# Nanobody variants against a WYL domain-containing protein

The target is a WYL domain-containing protein from Siminovitchia.

Target sequence: MKQVFERAAMSKGNVEIIYMSSNRQFTKRIIKVLSISNTVIQAYCYQKHSFRTFKIENVLSASPVPSIKSGSLR

Starting nanobody, numbered sequentially along the chain: QVQLVESGGGLVQAGGSLRLSCAASGRTSNILAMGWFRQAPGKERESVAAINVFGTRTHYADSVKGRFTISRDNSKNTVYLQMNSLKPEDTAVYYCAAIGDSSYDTFKLKTYWGQGTQVTVSS

Structure prediction before any mutation:
Amino acid sequence: MKQVFERAAMSKGNVEIIYMSSNRQFTKRIIKVLSISNTVIQAYCYQKHSFRTFKIENVLSASPVPSIKSGSLR
Amino acid sequence: QVQLVESGGGLVQAGGSLRLSCAASGRTSNILAMGWFRQAPGKERESVAAINVFGTRTHYADSVKGRFTISRDNSKNTVYLQMNSLKPEDTAVYYCAAIGDSSYDTFKLKTYWGQGTQVTVSS
């Protein structure tokens, strides 16, 4: 899990996550990872248009977003 | 186009155990995770436990950690919820959920719901 975020931070790529939000519902988030620790990810969240801190324990799934020059994620 | 078949609910004494199961059928190729949600009267539906399609990560609500265990059958789109040390506050309708990508919106999930099964824990 952590390796996906570490690679994305170095490549400045995006990651798609399934995340348990504070309202107790799973949401899809597309994030640009800025930094990662043992417990949190600091990232820009495209859905919220803001920088957010994500708890790693609340991530159910993480996948790199393919580098496609479509611009649909922005 | 995803059907969910739930079983295992019922009435049980506090401290007891139940095992829920849920099988998904239909167009299951886009499912990314399955899990259980619950809704008590007057409350919003909340996540209880979830497992990703590969079985490599789980998530539990804080209120059930250490008491509930979610698992999946690797050969089937079937998940199980083992509920131990049940408390009256666990009383709710439990819904199986299958979580996948939305076909036409890359920013959204599509969630499929079962009909729900009642779990009642008496003291």
């Amino acid at each position: 899990m952590k390796q996906v975020f570490e690679r994305a931070a170095m490549s400045k790529g995006n990651v798609e996550i399934i995340y348990m939000s504070s309202n107790r519902q799973f949401t899809k988030r597309i994030i640009k990872v800025l930094s990662i620790s043992n417990t949190v990810i600091q990232a820009y969240c495209y859905q919220k248009h803001s920088f957010r801190t994500f708890k790693i324990e609340n991530v159910l799934s993480a996948s790199p977003v393919p580098s496609i020059k479509s611009g649909s994620l922005r | 186009q995803v059907q969910l078949v739930e079983s295992g609910g019922g009435l049980v004494q506090a401290g007891g155990s139940l095992r829920l199961s849920c099988a998904a059928s239909g167009r299951t190729s886009n499912i990314l995770a399955m899990g259980w949600f619950r809704q008590a009267p007057g409350k919003e539906r909340e996540s209880v436990a979830a497992i990703n399609v590969f079985g490599t990560r789980t998530h539990y609500a804080d209120s059930v950690k250490g008491r509930f265990t979610i698992s999946r059958d690797n050969s089937k789109n079937t998940v199980y919820l083992q509920m131990n040390s049940l408390k009256p506050e666990d009383t709710a309708v439990y819904y199986c959920a299958a979580i996948g990508d939305s076909s036409y919106d890359t920013f959204k999930l599509k969630t499929y719901w079962g009909q729900g099964t009642q779990v009642t824990v008496s003291s």

All structures and binding outcomes here are predicted by computation, not measured.

## Arg57Val, His59Val, Lys108Glu and Leu109Glu

How do these replacements affect the binder compared with the starting design?

Prediction: The variant probably underperforms it. In CDR2, Val57 still touches target Met1 and Leu60 but cannot make arginine's hydrogen bonds to the backbone of target Ile56 and Val59. The binder's Val59 loses histidine's hydrogen bond to target Asn58. In CDR3, Leu109 lies against target Phe26, Thr27 and Lys28, whereas Glu109 keeps only Lys28. The pose also shifts.

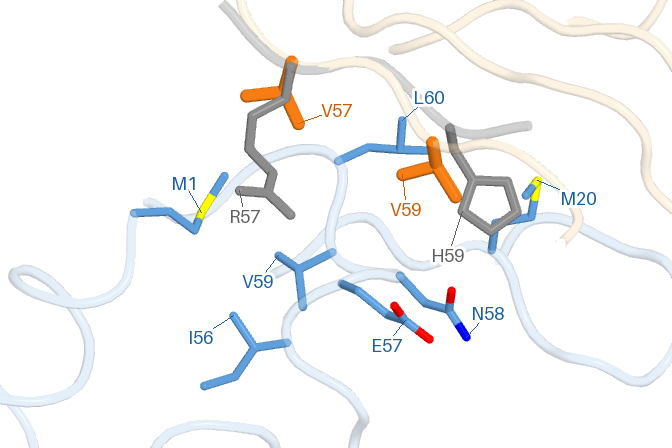
His59Val and Arg57Val near target Met20, Asn58 and Leu60, with old side chains gray, new ones orange and target residues blue. These views use one predicted model apiece and draw its polar contacts as dashes; only those that persist from model to model count as bonds in the text.

## Leu32Val, Thr58Ser, Lys108Arg and Leu109Val

Is binding lost with these replacements?

Prediction: Yes, binding declines. Val32 preserves the contact with target Ile18, and the backbone of Arg108 gains a hydrogen bond to target Lys28. The shorter Val109, however, no longer reaches target Phe26 or Thr27, which may outweigh that gain. The starting design remains the current lead.

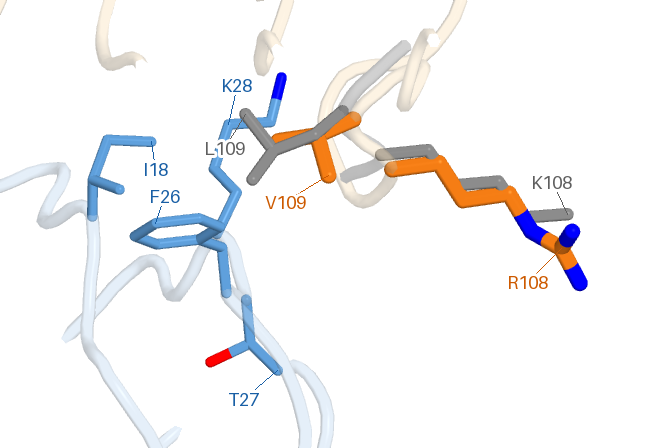
Leu109Val and Lys108Arg beside target Phe26, Thr27 and Lys28.

## Ala50Val, His59Gln, Ile99Asn and Phe107Met

How should this variant rank against the current lead in binding the target?

Prediction: Far below it, with no reliable binding pose. In the lead, Ala50 and Ile99 both touch target Phe26. Valine may crowd that spot, and polar asparagine may suit the aromatic ring poorly.

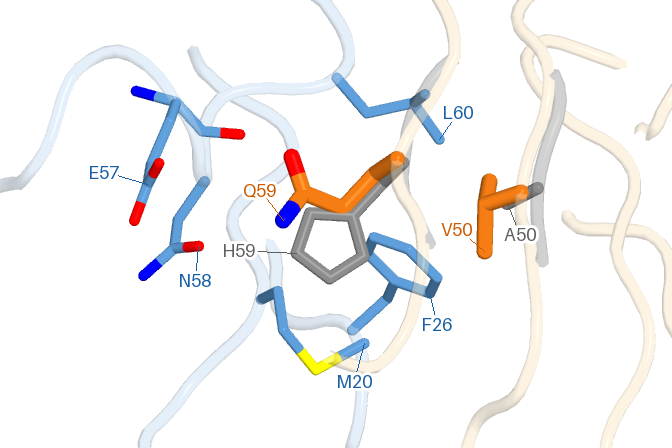
His59Gln and Ala50Val laid onto the earlier design's pose, near target Met20, Phe26, Asn58 and Leu60.

## His59Tyr

Does His59Tyr weaken binding?

Prediction: No, it strengthens it. Histidine touches target Met20 and hydrogen-bonds to Asn58. Tyrosine rests against target Met20, Phe26 and Asn58, and hydrogen-bonds to Asn23 instead. Its larger ring and hydroxyl tip seem to suit this partly greasy, partly polar surface. This variant becomes the current lead.

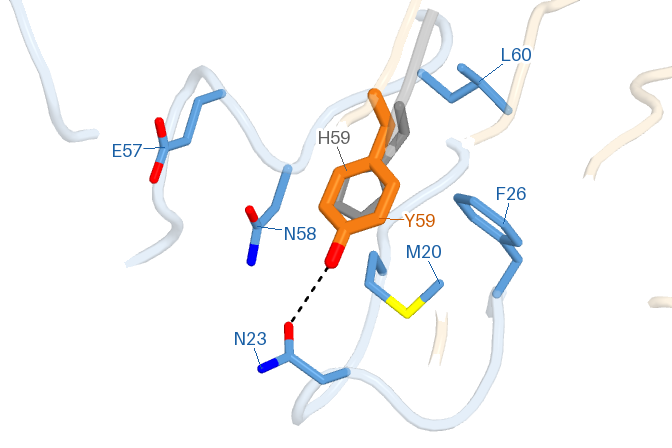
His59Tyr among target Met20, Asn23, Phe26 and Asn58.

## Thr106Lys

Would the Thr106Lys variant be preferred over the current lead for engaging the target?

Prediction: No; neither is expected to bind better. Both residues hydrogen-bond to target Lys28 through their backbone, which probably explains why the side chain matters little. The lead keeps threonine.

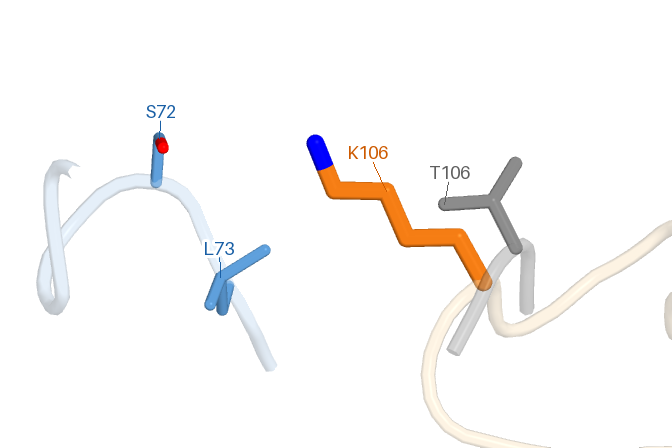
Thr106Lys with target Ser72 and Leu73.

## Thr58Gly, Tyr59Asp, Thr106Leu and Leu109Pro

How does this set affect the binder compared with the current lead?

Prediction: It probably underperforms by a wide margin, and no dependable pose emerges. Asp59 removes the ring that covers target Met20, while Pro109 constrains the backbone where leucine meets target Phe26. Either could be damaging.

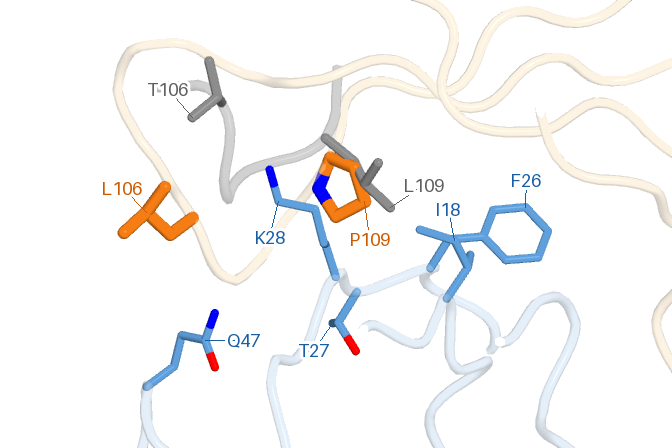
Leu109Pro and Thr106Leu near target Phe26, Thr27, Lys28 and Gln47.

## Ala50Pro, Arg57Asp, Thr58Ile and Thr106Ser

Is binding lost with this combination?

Prediction: Yes, it declines sharply, and the binder cannot be placed with confidence. Short, acidic Asp57 cannot donate arginine's hydrogen bonds to the target backbone. Pro50 may also distort the binder where it meets target Phe26 and Leu60.

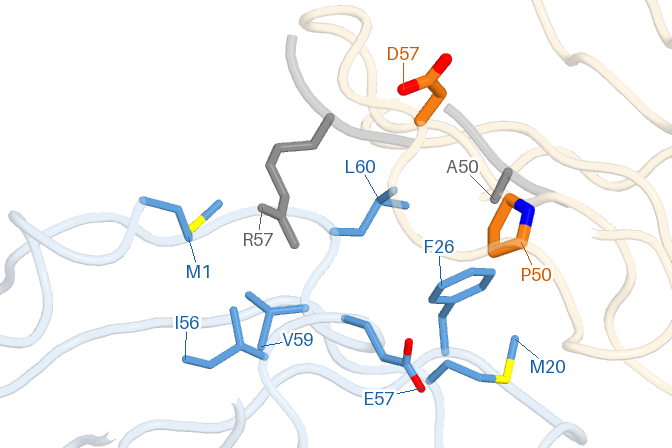
Arg57Asp and Ala50Pro laid onto the earlier design's pose, near target Phe26, Ile56, Val59 and Leu60.

## Met34Tyr, Ile99Val, Thr106Lys and Phe107Leu

Where should this variant rank against the current lead?

Prediction: Above it. Tyr34 grazes target Phe26, where methionine makes no consistent contact, and Val99 still touches that ring. Lys106 keeps the backbone bond to target Lys28. Leu107 holds target Ile30 but gives up phenylalanine's contact with Leu73. These contacts do not explain the gain, and Thr106Lys alone looks neutral. All four replacements are carried forward.

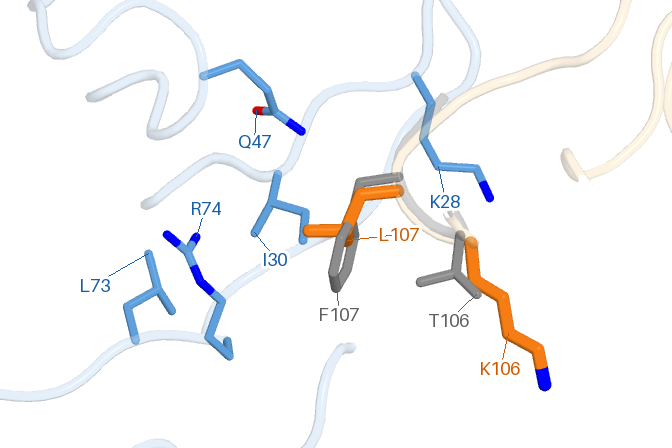
Phe107Leu and Thr106Lys near target Lys28, Ile30 and Leu73.

## Tyr34Arg, Gly35Met, Asp101Pro and Leu109Ile

Do these replacements weaken binding?

Prediction: Yes, greatly, leaving no trustworthy pose. Pro101 cannot form aspartate's salt bridge with target Lys28. Arg34 and Met35 bring charge and bulk close to target Phe26, and Ile109 reshapes another contact with it. Their separate effects are unknown.

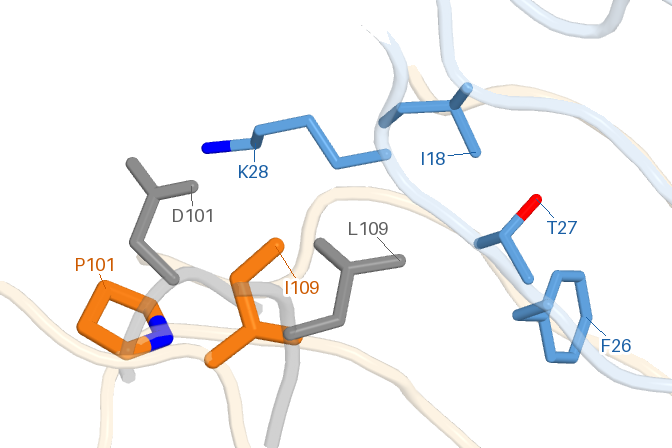
Leu109Ile and Asp101Pro laid onto the earlier design's pose, near target Phe26, Thr27 and Lys28.

## Tyr34Trp, Ile51Gln, Asn52Tyr and Thr58Arg

Would this variant be preferred over the current lead?

Prediction: No, the lead binds far better. Tyr52 spreads across target Ile18, Leu60 and Ser61 but loses asparagine's hydrogen bond to the Leu60 backbone. Gln51 and Arg58 give up faint contacts, and Trp34 still only brushes target Phe26. The added packing apparently fails to compensate.

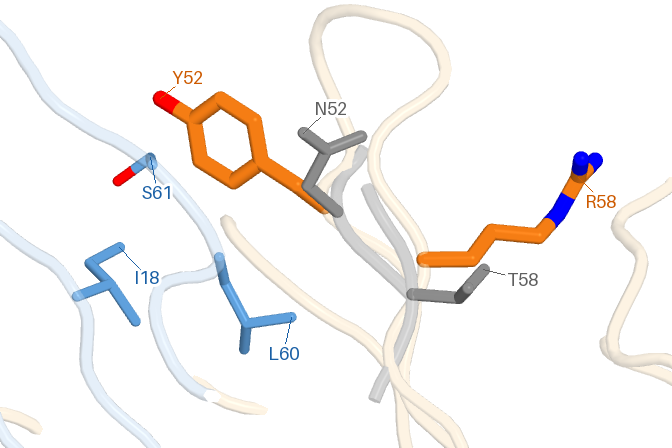
Asn52Tyr and Thr58Arg near target Ile18, Leu60 and Ser61.

## Asn52Ser, Thr56Gly, Tyr59His and Lys106Pro

How do these changes affect the binder relative to the current lead?

Prediction: The variant probably falls short of it. Ser52 loses the hydrogen bond to the backbone of target Leu60. His59 touches target Met20 and bonds to Asn58, but undoes a replacement that is favorable on its own. Even Pro106 keeps the backbone bond to target Lys28, and position 56 stays clear of the target.

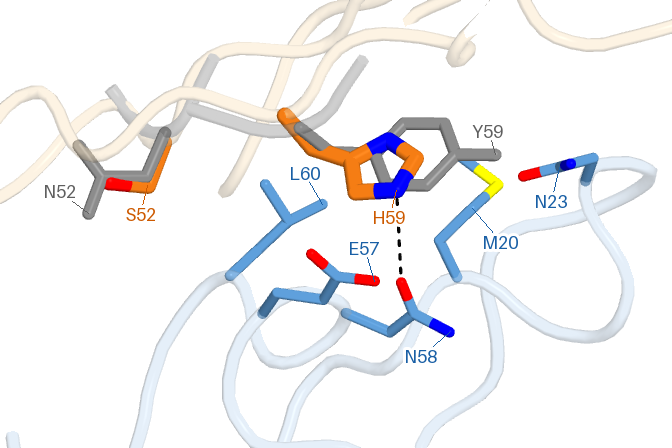
Tyr59His and Asn52Ser near target Met20, Asn58 and Leu60.

## Ala33Ile, Gly55Ser, Gly100Val and Ser103Glu

Is binding lost with these four replacements?

Prediction: No, it is gained. In CDR1, Ala33 only skims target Phe26 and Leu60, whereas Ile33 packs against both and reaches Ile18. Its larger hydrophobic side chain plausibly fills this patch, although the binder's Leu32 and Asn52 lose some packing. The other three new residues make no lasting target contact but could act indirectly, so the credit remains uncertain. This variant becomes the current lead.

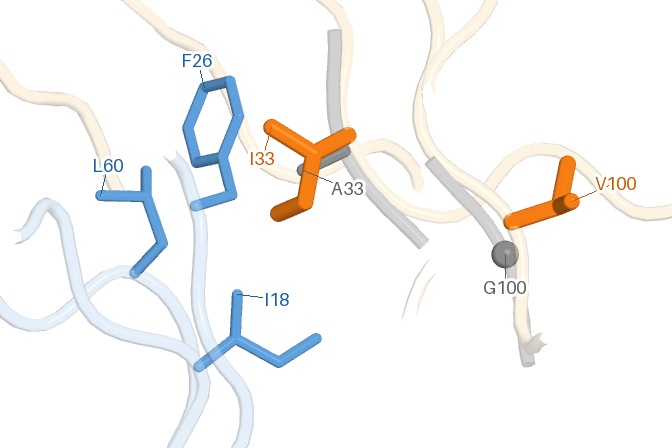
Ala33Ile and Gly100Val with target Ile18, Phe26 and Leu60.

## Ile33Val, Asn52Ser, Tyr59His and Leu107Tyr

How should this variant rank against the current lead?

Prediction: Below it. Val33, Ser52 and Tyr107 keep their predecessors' contacts, here including the bond from position 52 to the backbone of target Leu60. His59 bonds to target Asn58 but loses tyrosine's contacts with Met20, Leu60 and Asn23, making it the likeliest cause. The binder's framework also loses contacts with target Met20 and Asn23.

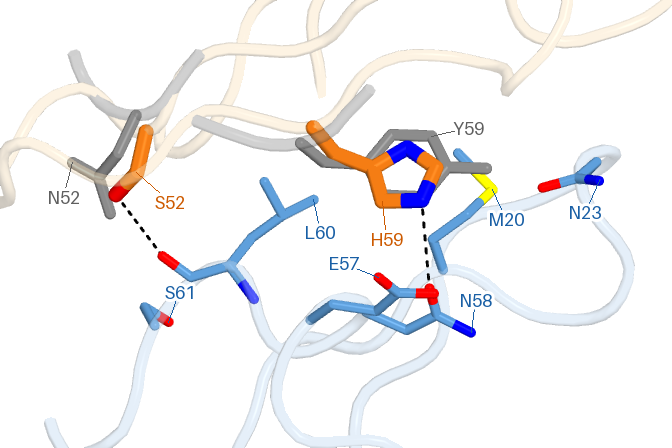
Tyr59His and Asn52Ser near target Met20, Asn23, Asn58 and Leu60.

## Leu32Pro, Tyr59Thr, Leu107Gly and Leu109Tyr

Does this combination weaken binding?

Prediction: Yes, severely, and no convincing pose is found. Thr59 is probably too short to span target Met20, Asn23 and Leu60. Gly107 has no side chain to offer target Ile30, and Tyr109 may be too bulky for leucine's place beside target Ile18 and Phe26.

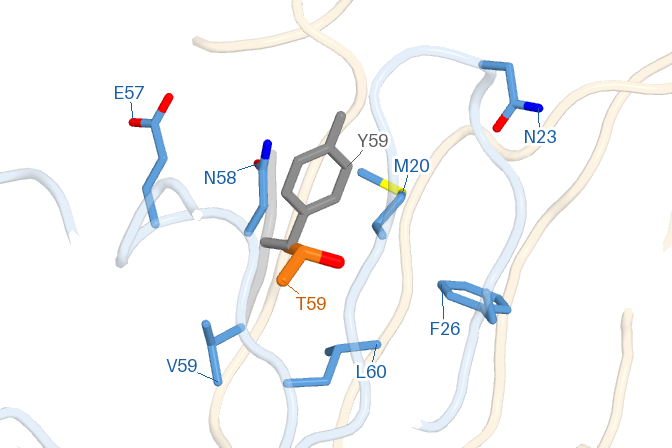
Tyr59Thr near target Met20, Asn23, Asn58 and Leu60.

## Thr58Val, Tyr59Phe, Lys106Val and Leu109Arg

Would this variant be preferred for engaging the target?

Prediction: No, the current lead binds much better, and the variant's placement is unresolved. Phe59 retains a ring but lacks the hydroxyl for bonding to target Asn23. Arg109 puts positive charge where leucine touches target Phe26 and Lys28, so the missing hydroxyl cannot be singled out.

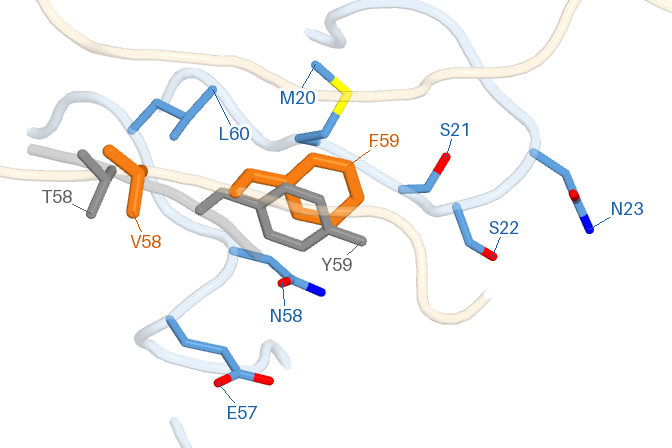
Tyr59Phe and Thr58Val near target Met20, Asn23, Asn58 and Leu60.

## Gly35Gln, Tyr59Leu, Leu107Phe and Leu109Ile

How does this group affect the binder compared with the current lead?

Prediction: It probably does far worse, with no credible pose. Leu59 cannot hydrogen-bond to target Asn23, Gln35 may crowd target Phe26, and Ile109 branches differently from leucine. Phe107 is a less likely culprit, since earlier leads accommodate it.

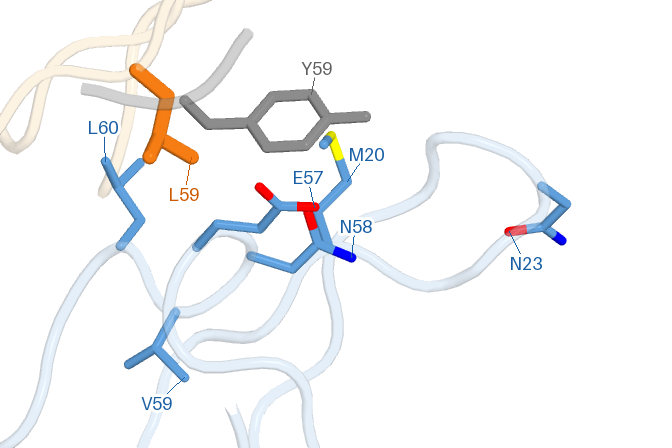
Tyr59Leu near target Met20, Asn23, Asn58 and Leu60.

## What does this target want from a binder?

The best design carries Ala33Ile, Met34Tyr, Gly55Ser, His59Tyr, Ile99Val, Gly100Val, Ser103Glu, Thr106Lys and Phe107Leu. It is predicted to bind far better than the starting design, with a confidently modelled interface.

Final sequence: QVQLVESGGGLVQAGGSLRLSCAASGRTSNILIYGWFRQAPGKERESVAAINVFSTRTYYADSVKGRFTISRDNSKNTVYLQMNSLKPEDTAVYYCAAVVDSEYDKLKLKTYWGQGTQVTVSS

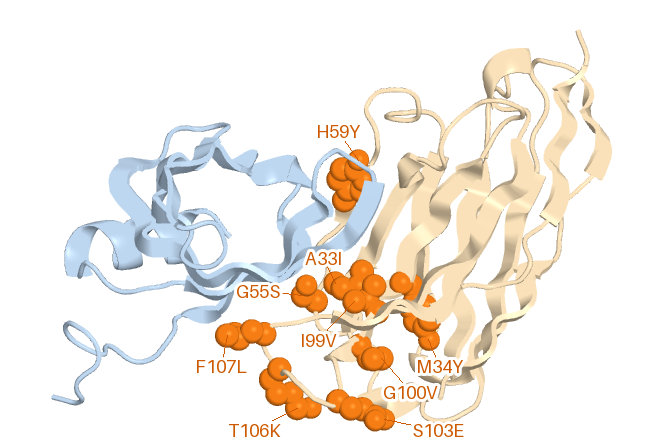
The final complex, with the target pale blue, the binder pale orange and side chains that differ from the start as orange spheres.

The predictions favor hydrophobic cover for the target's Ile18, Met20, Phe26 and Leu60, supplied by the binder's Ile33, Phe37, Ala50, Val99 and Leu109, with Leu107 against target Ile30. Tyrosine at binder position 59, which combines packing with a hydrogen bond to target Asn23, is the only improvement shown in isolation.

Polar contacts complete the modelled interface. The binder's Asn52 and Arg57 hydrogen-bond to the target backbone, while its Glu44, Lys65 and Asp101 pair with target Arg24, Glu57 and Lys28, respectively. Binder position 106 bonds through its backbone and accepts threonine or lysine.

The predictions disfavor replacing the binder's Asn52, Arg57, Tyr59 or Leu109, enlarging Gly35 or Ala50, and introducing proline at the interface. Most of these cautions rest on combined replacements, so they are less certain than the preference for Tyr59 over histidine.